# Mutational analysis of a minibinder against a nitroreductase

The binder covers a surface of a Nitrososphaerota nitroreductase where strands bearing aliphatic and aromatic side chains meet arginine-rich loops and short helices. It is a 94-residue helical minibinder that approaches mainly through its first two helices.

Target sequence: MQPGAFRAILVTKGRKTGKEHAVWLRAVSYDNMVYFSRRNEHSDWLKNALVNHTVRVEWDNRSHSGVASLVTDRVLAQKISELKYPGEERAQEVRIVLQIRLDDMNNG

Starting binder sequence: GPSPESSAEEEEFDDLAEELSSEFSDDEEIQAAFQAFIRRLARNENISIKMLVRMMRKIREAAKSGSSSTKEIIAFIEEMMEIVDRASRKAAAQ

Backbone model:
Amino acid sequence: MQPGAFRAILVTKGRKTGKEHAVWLRAVSYDNMVYFSRRNEHSDWLKNALVNHTVRVEWDNRSHSGVASLVTDRVLAQKISELKYPGEERAQEVRIVLQIRLDDMNNG
Amino acid sequence: GPSPESSAEEEEFDDLAEELSSEFSDDEEIQAAFQAFIRRLARNENISIKMLVRMMRKIREAAKSGSSSTKEIIAFIEEMMEIVDRASRKAAAQ
């Protein structure tokens, strides 16, 4: 999987309803992980993934199961912004970043 | 990488995608229609980011109308899916 930005559907389990919640967002691939980042901590997909860490990521007509966790390393968080917004002022932002470890890419 | 204008449109799309996904989360029928729509868009690589933003804005406008019922919002989303399907069939025929 090549590093860089791509568009993927993140599927989380609704924290109140238990039903699937899907959102199609610009994502980042890096070091065989998938990342989603936003400035806003109130996004439903973020809250859902932090309550139930089992998620799916869909792209290229394929679905991949994975485990979500919050990125706490500010250097990594900025690196994700650099990959998401190459050559832009926003590349310097340290956003709230969700890391997805995909089961079928990181079974090690 | 994408141009600055394209990157700004991608951020607007993400904002709209989050807003609408949350807006529709409490109505199972609308949510199902909307999720089918975004998956249909995701399969169609020929749609520009500018068009994606335009479609999302139209859905937001329909959802904010005080006169729109659940059925009317679903019908609008389904109409937009048919537009995407027709465009995909036309491209495939060429």

The structures and binding effects described here are plausible, but all are computed and none is measured. Each variant is built on and compared with the template, the best design up to that point. Mutations are always in the binder.

## Helix 1 and the start of helix 2

Phe13Glu/Ser22His replaces a ring resting against target Arg7 and Trp24 and a serine hydrogen-bonded to target Asp44. It yields a binder predicted to grip the target far less firmly than the starting design. Glu13 finds no stable partner, His22 lies against target Val23, and the binder shifts position. Placing a charge where a nonpolar ring met the tryptophan is a likely cause, although the mutations are not separated.

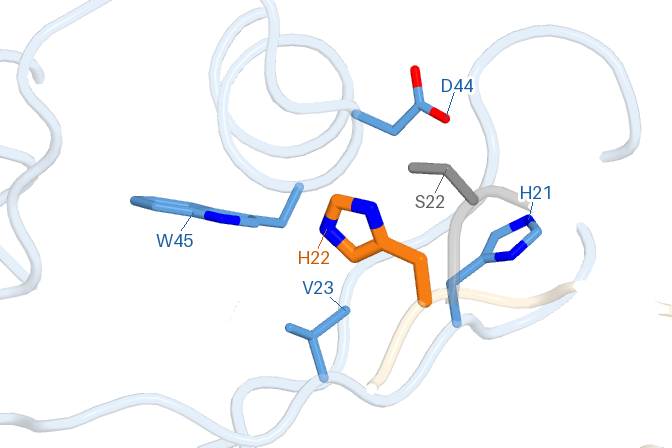
Ser22His near target His21, Val23, Asp44 and Trp45, with the old side chain gray, the new one orange and target residues blue. The close-ups each come from a single predicted structure, whose polar contacts are dashed; the discussion ignores those that don't recur across predictions.

Ser22Pro/Glu28Asn changes the same serine and a glutamate salt-bridged to target Lys19. For this binder, the pair is predicted to hinder binding. Pro22 only grazes target Asp44, and Asn28 keeps a hydrogen bond to the lysine without the charge pairing. Proline may also distort helix 1.

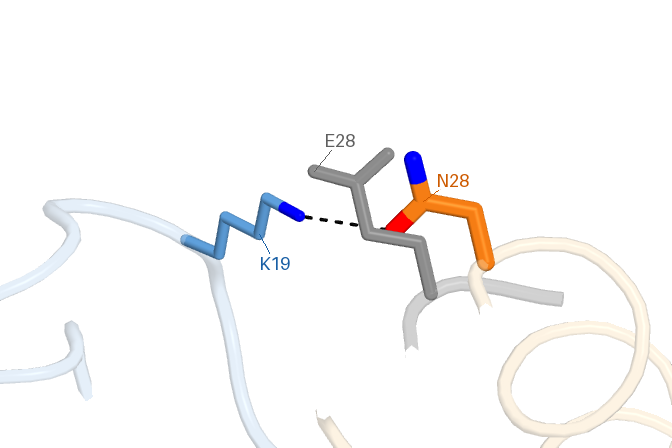
Glu28Asn beside target Lys19.

Glu10Asp/Ala17Ser alters a glutamate paired with target Arg7 and Arg26 and an alanine just reaching target Val23, Trp24 and Leu25. With these mutations, predicted affinity rises, and the variant becomes the template. Asp10 preserves the salt bridges, while Ser17 hydrogen-bonds to the backbone of target Trp24. A small hydroxyl plausibly suits this exposed strand edge, though either mutation may contribute.

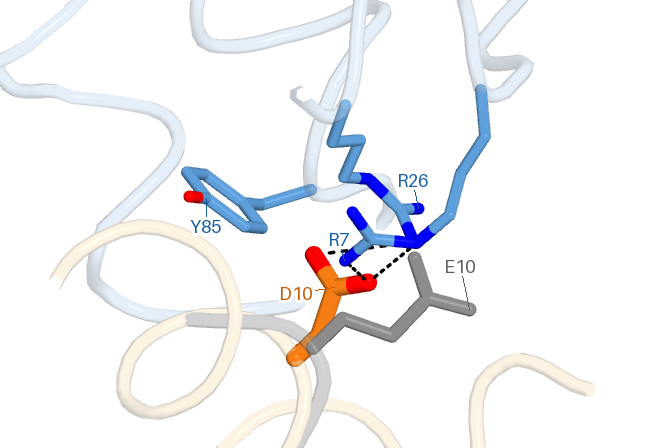
Glu10Asp with target Arg7, Arg26 and Tyr85.

Glu18Lys/Ser25Val targets a glutamate that pairs with target Arg38 and hydrogen-bonds to target Ser43 and Trp45, plus a serine near target His21. The result is a steep decline in predicted binding. The binder can no longer be placed reliably, so its new contacts are unknown. Repulsion between Lys18 and target Arg38 is a reasonable suspicion.

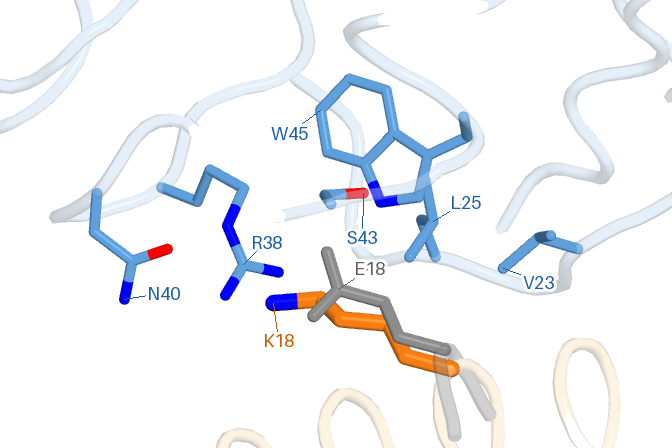
Glu18Lys and target Val23, Leu25, Arg38, Asn40, Ser43 and Trp45.

## Around target Ile9 and Trp24

Gln35Val/Arg39Tyr replaces a glutamine contacting target Ala22 and the Glu20 backbone, and an arginine that touches target Ile9 and pairs with target Glu58 close to target Arg56. If both are made, the binder is expected to bind about equally well. Val35 has little contact, while Tyr39 lies against target Ile9 and hydrogen-bonds to target Glu58. Relief of repulsion from target Arg56 may offset the lost interactions.

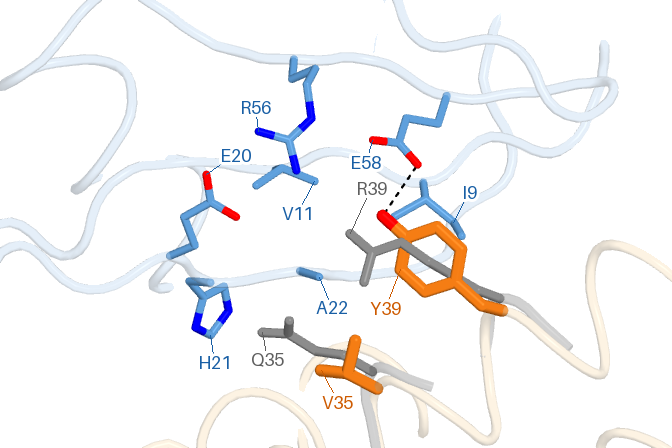
Arg39Tyr and Gln35Val among target Ile9, Glu20, Ala22, Arg56 and Glu58.

Asp26Leu/Leu41Arg changes a loop aspartate brushing target Thr17 and a leucine against target Trp24. For this variant, the computed strength of binding shrinks. Leu26 makes no lasting contact, and Arg41 still meets the tryptophan. The contacts explain little, although a charge may suit this nonpolar site poorly.

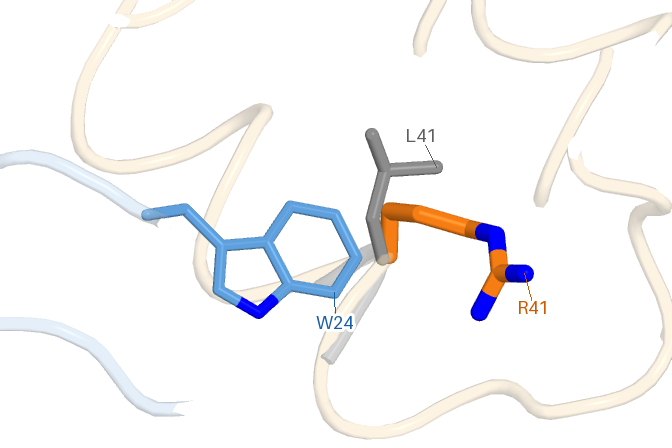
Leu41Arg beside target Trp24.

Phe13His/Ile38Val alters the ring against target Arg7 and Trp24 and an isoleucine touching target Ile9, Ala22 and Trp24. The resulting binder is predicted to hold the target much less firmly. His13 keeps its neighbors and hydrogen-bonds to target Arg7, but Val38 no longer reaches target Ala22. Smaller or more polar side chains probably cover this patch less well.

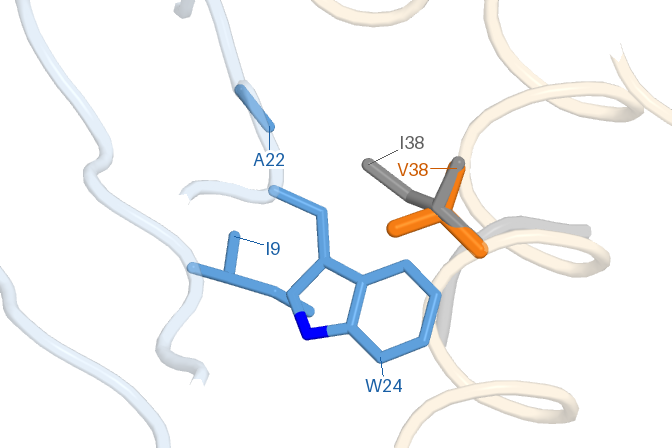
Ile38Val with target Ile9, Ala22 and Trp24.

## Helix 1 and its neighbors

Ser7Gly/Asp10Val replaces a serine whose backbone bonds to target Arg90 and the aspartate paired with target Arg7 and Arg26. The pair is predicted to help binding and is carried into the template. The Gly7 backbone bonds to target Glu88, and Val10 rests against target Arg26 and Tyr85. Binder Asp14 trades target Arg7 for Lys84, and binder Glu18 gains a hydrogen bond to target Asn40. Nonpolar contact and a slight reseating of the helix may together outweigh the lost salt bridges.

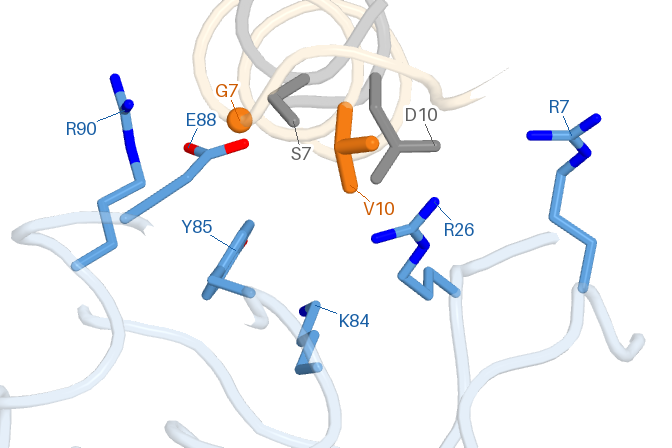
Asp10Val and Ser7Gly with target Arg7, Arg26, Lys84, Tyr85, Glu88 and Arg90.

Glu18Asp/Ser25Glu shortens the glutamate engaging target Arg38, Asn40, Ser43 and Trp45 and replaces the serine near target His21. With both in place, predicted affinity falls sharply. Asp18 loses target Arg38 and sits close to the like charge of target Asp44, despite new hydrogen bonds from both mutated residues to target His21. Charge alone appears insufficient at position 18 without the reach of glutamate.

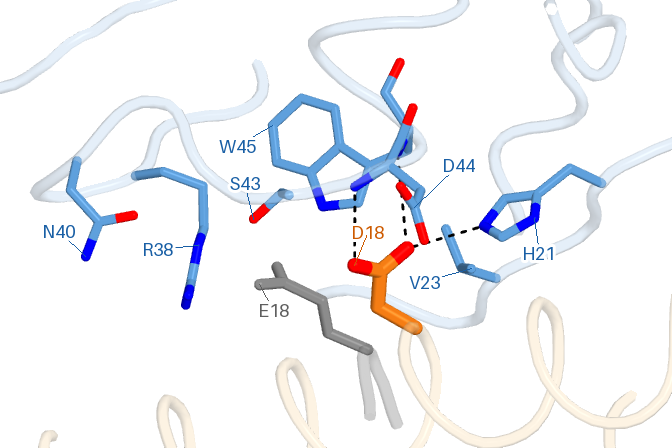
Glu18Asp among target His21, Arg38, Asn40, Ser43, Asp44 and Trp45.

Ser6Glu/Ala42Val changes a loop serine skimming target Glu88 and an alanine against target Trp24. The modelled result is a decline in binding. Glu6 stays peripheral, and Val42 adds contact with target Ile9, while binder Phe13 loses target Arg7. The branched valine may displace its neighbors, or Glu6 may be repelled by target Glu88.

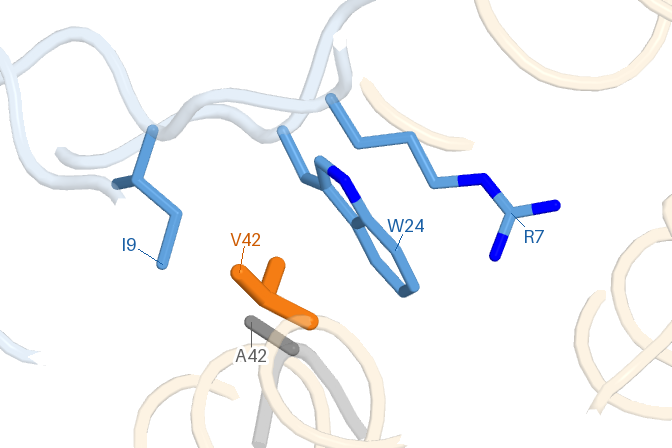
Ala42Val with target Arg7, Ile9 and Trp24.

Glu11Asp/Glu18Leu alters a glutamate engaging target Arg38, Arg39, Arg95 and Tyr85, together with the glutamate at target Arg38, Asn40, Ser43 and Trp45. If these are made, the binder is expected to bind worse. Asp11 exchanges target Arg38 for Arg90. Leu18 lies against target Val23, Leu25, Arg38 and Trp45, but this nonpolar contact probably cannot replace the polar network.

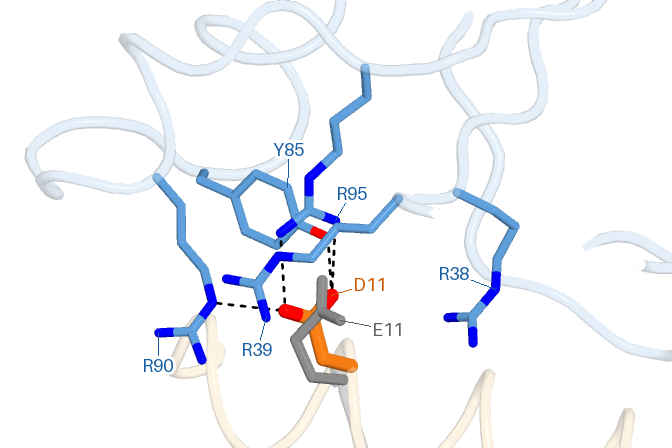
Glu11Asp with target Arg38, Arg39, Tyr85, Arg90 and Arg95.

Pro4Ala/Asp14Glu replaces a proline with no stable target contact and an aspartate bound to target Arg38, Lys84 and the Arg26 backbone. Here the predicted strength of binding shrinks. Ala4 remains free and Glu14 keeps those partners, but binder Val10 and Glu11 both lose target Tyr85. The longer side chain may push this end of the helix out of place.

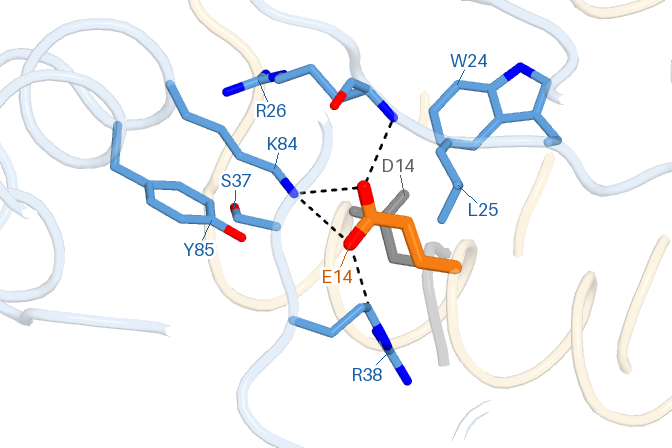
Asp14Glu among target Trp24, Leu25, Arg26, Arg38, Lys84 and Tyr85.

## The rim of the interface

Ser22Leu/Glu28Asp changes the partners of target Asp44 and Lys19, respectively. It yields a binder predicted to grip about as firmly as the template. Leu22 rests against the aspartate, and Asp28 retains the salt bridge. The hydrogen bond from position 22 thus appears dispensable, and either acid seems adequate at position 28.

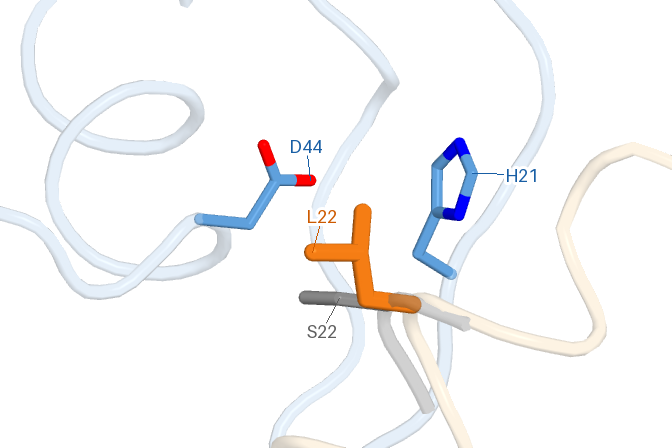
Ser22Leu beside target His21 and Asp44.

Ala8Glu/Glu11Gln alters an alanine at the fringe of target Glu88 and Arg90 and the glutamate paired with target Arg38, Arg39 and Arg95. The combination is essentially binding-neutral in the prediction. Glu8 remains marginal, and Gln11 keeps only a hydrogen bond to target Arg95. The lost salt bridges may be worth little, or Glu8 may compensate by preserving the local negative charge.

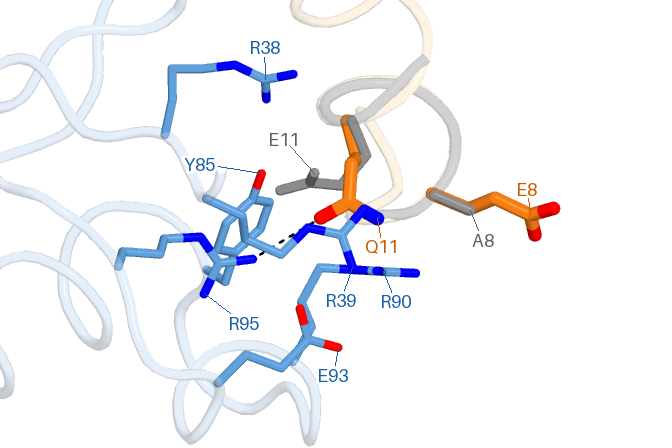
Glu11Gln and Ala8Glu near target Arg38, Arg39, Tyr85, Arg90 and Arg95.

## The target strands and adjoining loops

Gln35Trp/Ala42Ile enlarges residues that touch target Ala22 and Trp24, respectively. When both are introduced, computed affinity falls. Trp35 spreads across target Ile9, Ala22, Val23 and Trp24, and Ile42 also reaches target Ile9, which binder Ile38 loses. The added bulk seems to crowd out existing contacts.

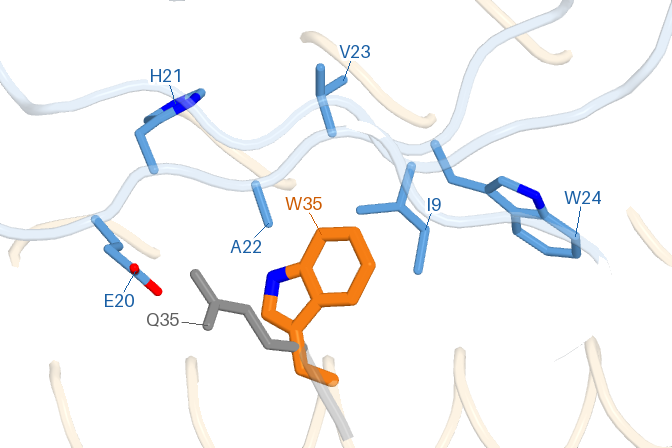
Gln35Trp over target Ile9, Ala22, Val23 and Trp24.

Phe13Leu/Ile38Leu replaces the ring against target Arg7 and Trp24 and the isoleucine against target Ile9 and Trp24. The prediction shows no clear shift in binding. Leu13 retains target Arg7, Leu38 retains target Trp24, and binder Ser17 gains contact with the tryptophan. Given the results with glutamate and histidine, position 13 appears to need hydrophobicity more than a ring.

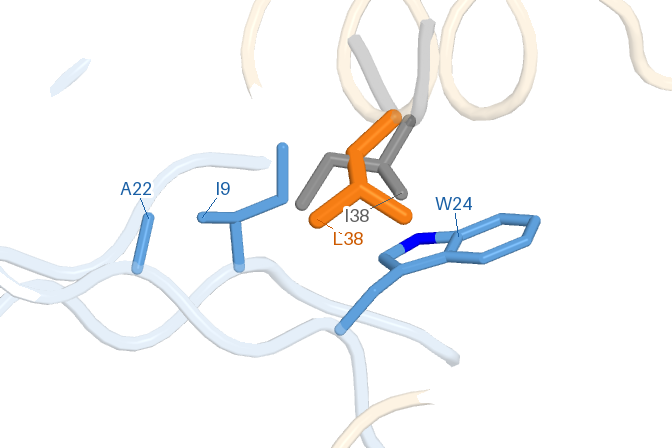
Ile38Leu with target Ile9, Ala22 and Trp24.

Asp15Glu/Ala42Gln changes an aspartate paired with target Arg38 and the alanine against target Trp24. With both, the binder is expected to bind about equally well. Glu15 loses the salt bridge, while Gln42 touches target Ile9 and Trp24 and hydrogen-bonds to the backbones of target Arg7 and Glu58. A flexible side chain may fit here more easily than valine or isoleucine, and the gains and losses may cancel.

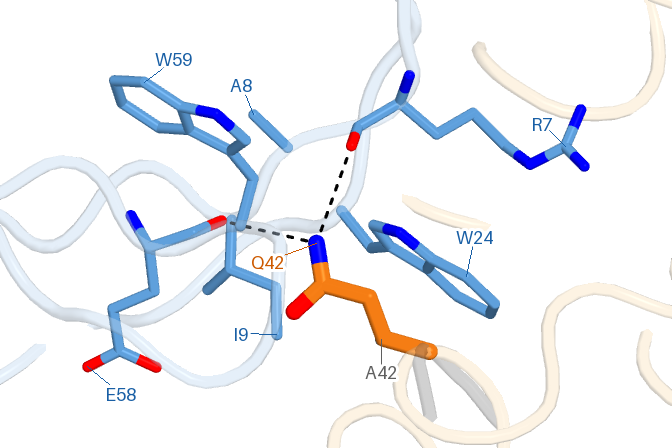
Ala42Gln among target Arg7, Ile9, Trp24 and Glu58.

Glu28Pro/Ala42Val replaces the glutamate paired with target Lys19 and, again, the alanine against target Trp24. For this variant, predicted binding strength shrinks greatly. Pro28 has no stable contact, and Val42 presses against target Arg7, Ala8, Ile9 and Trp24, with binder Phe13 again losing target Arg7. The drop exceeds that of Ser6Glu/Ala42Val, suggesting an added cost from the missing salt bridge or the proline's rigidity.

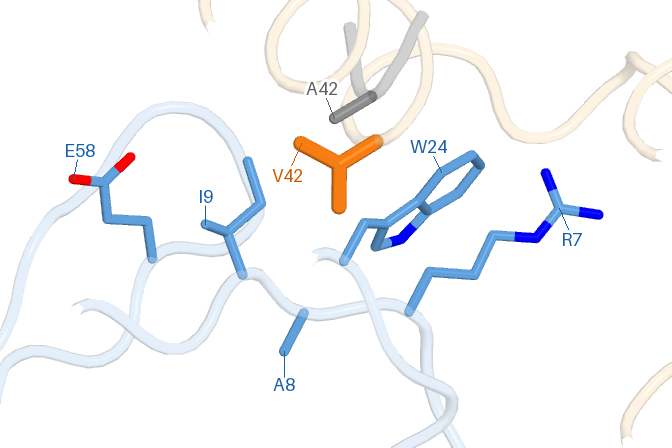
Ala42Val against target Arg7, Ala8, Ile9 and Trp24.

Glu18Leu/Arg43Met removes the glutamate engaging target Arg38, Asn40, Ser43 and Trp45, and an arginine hydrogen-bonded to target Asn61. It yields a binder predicted to grip less firmly. Met43 only brushes the asparagine, and Leu18 again makes purely nonpolar contacts. The recurring decline with leucine points toward position 18, although that mutation is never tested alone.

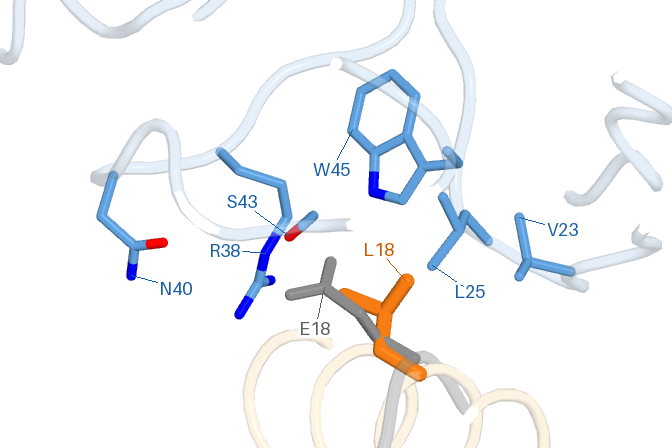
Glu18Leu with target Val23, Leu25, Arg38, Asn40, Ser43 and Trp45.

## The preferred design and the target's requirements

The best design is the template established by Ser7Gly/Asp10Val, which differs from the start by Ser7Gly/Glu10Val/Ala17Ser. It is predicted to bind far better than the starting binder, and its interface is modelled with confidence.

Final binder sequence: GPSPESGAEVEEFDDLSEELSSEFSDDEEIQAAFQAFIRRLARNENISIKMLVRMMRKIREAAKSGSSSTKEIIAFIEEMMEIVDRASRKAAAQ

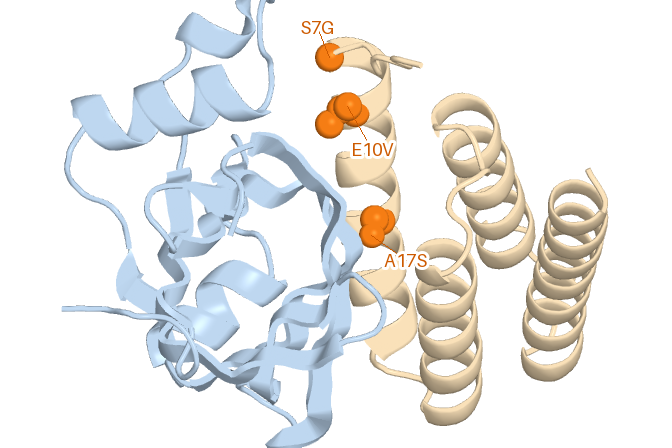
The final complex, with the target pale blue, the binder pale orange and side chains that differ from the start shown as orange spheres.

Because mutations come in pairs, preferences at single positions are inferences. On helix 1, the predictions favor glutamate at binder position 18, reaching target Arg38, Asn40, Ser43 and Trp45; every variant replacing it fares worse. They also favor aspartate at 14 near target Lys84, serine at 17 on the target Trp24 backbone, and glycine at 7 combined with valine at 10, which meets target Arg26 and Tyr85. Salt bridges matter unevenly, since those from positions 10, 11 and 15 can be given up without a predicted net cost.

Around target Trp24, the predictions favor phenylalanine or leucine at binder position 13, isoleucine or leucine at 38, leucine at 41, and alanine or glutamine at 42. An acid at 28 suits target Lys19. They disfavor polar residues at 13, valine or isoleucine at 42, proline at 22 or 28, and bulk that adds contacts by displacing others.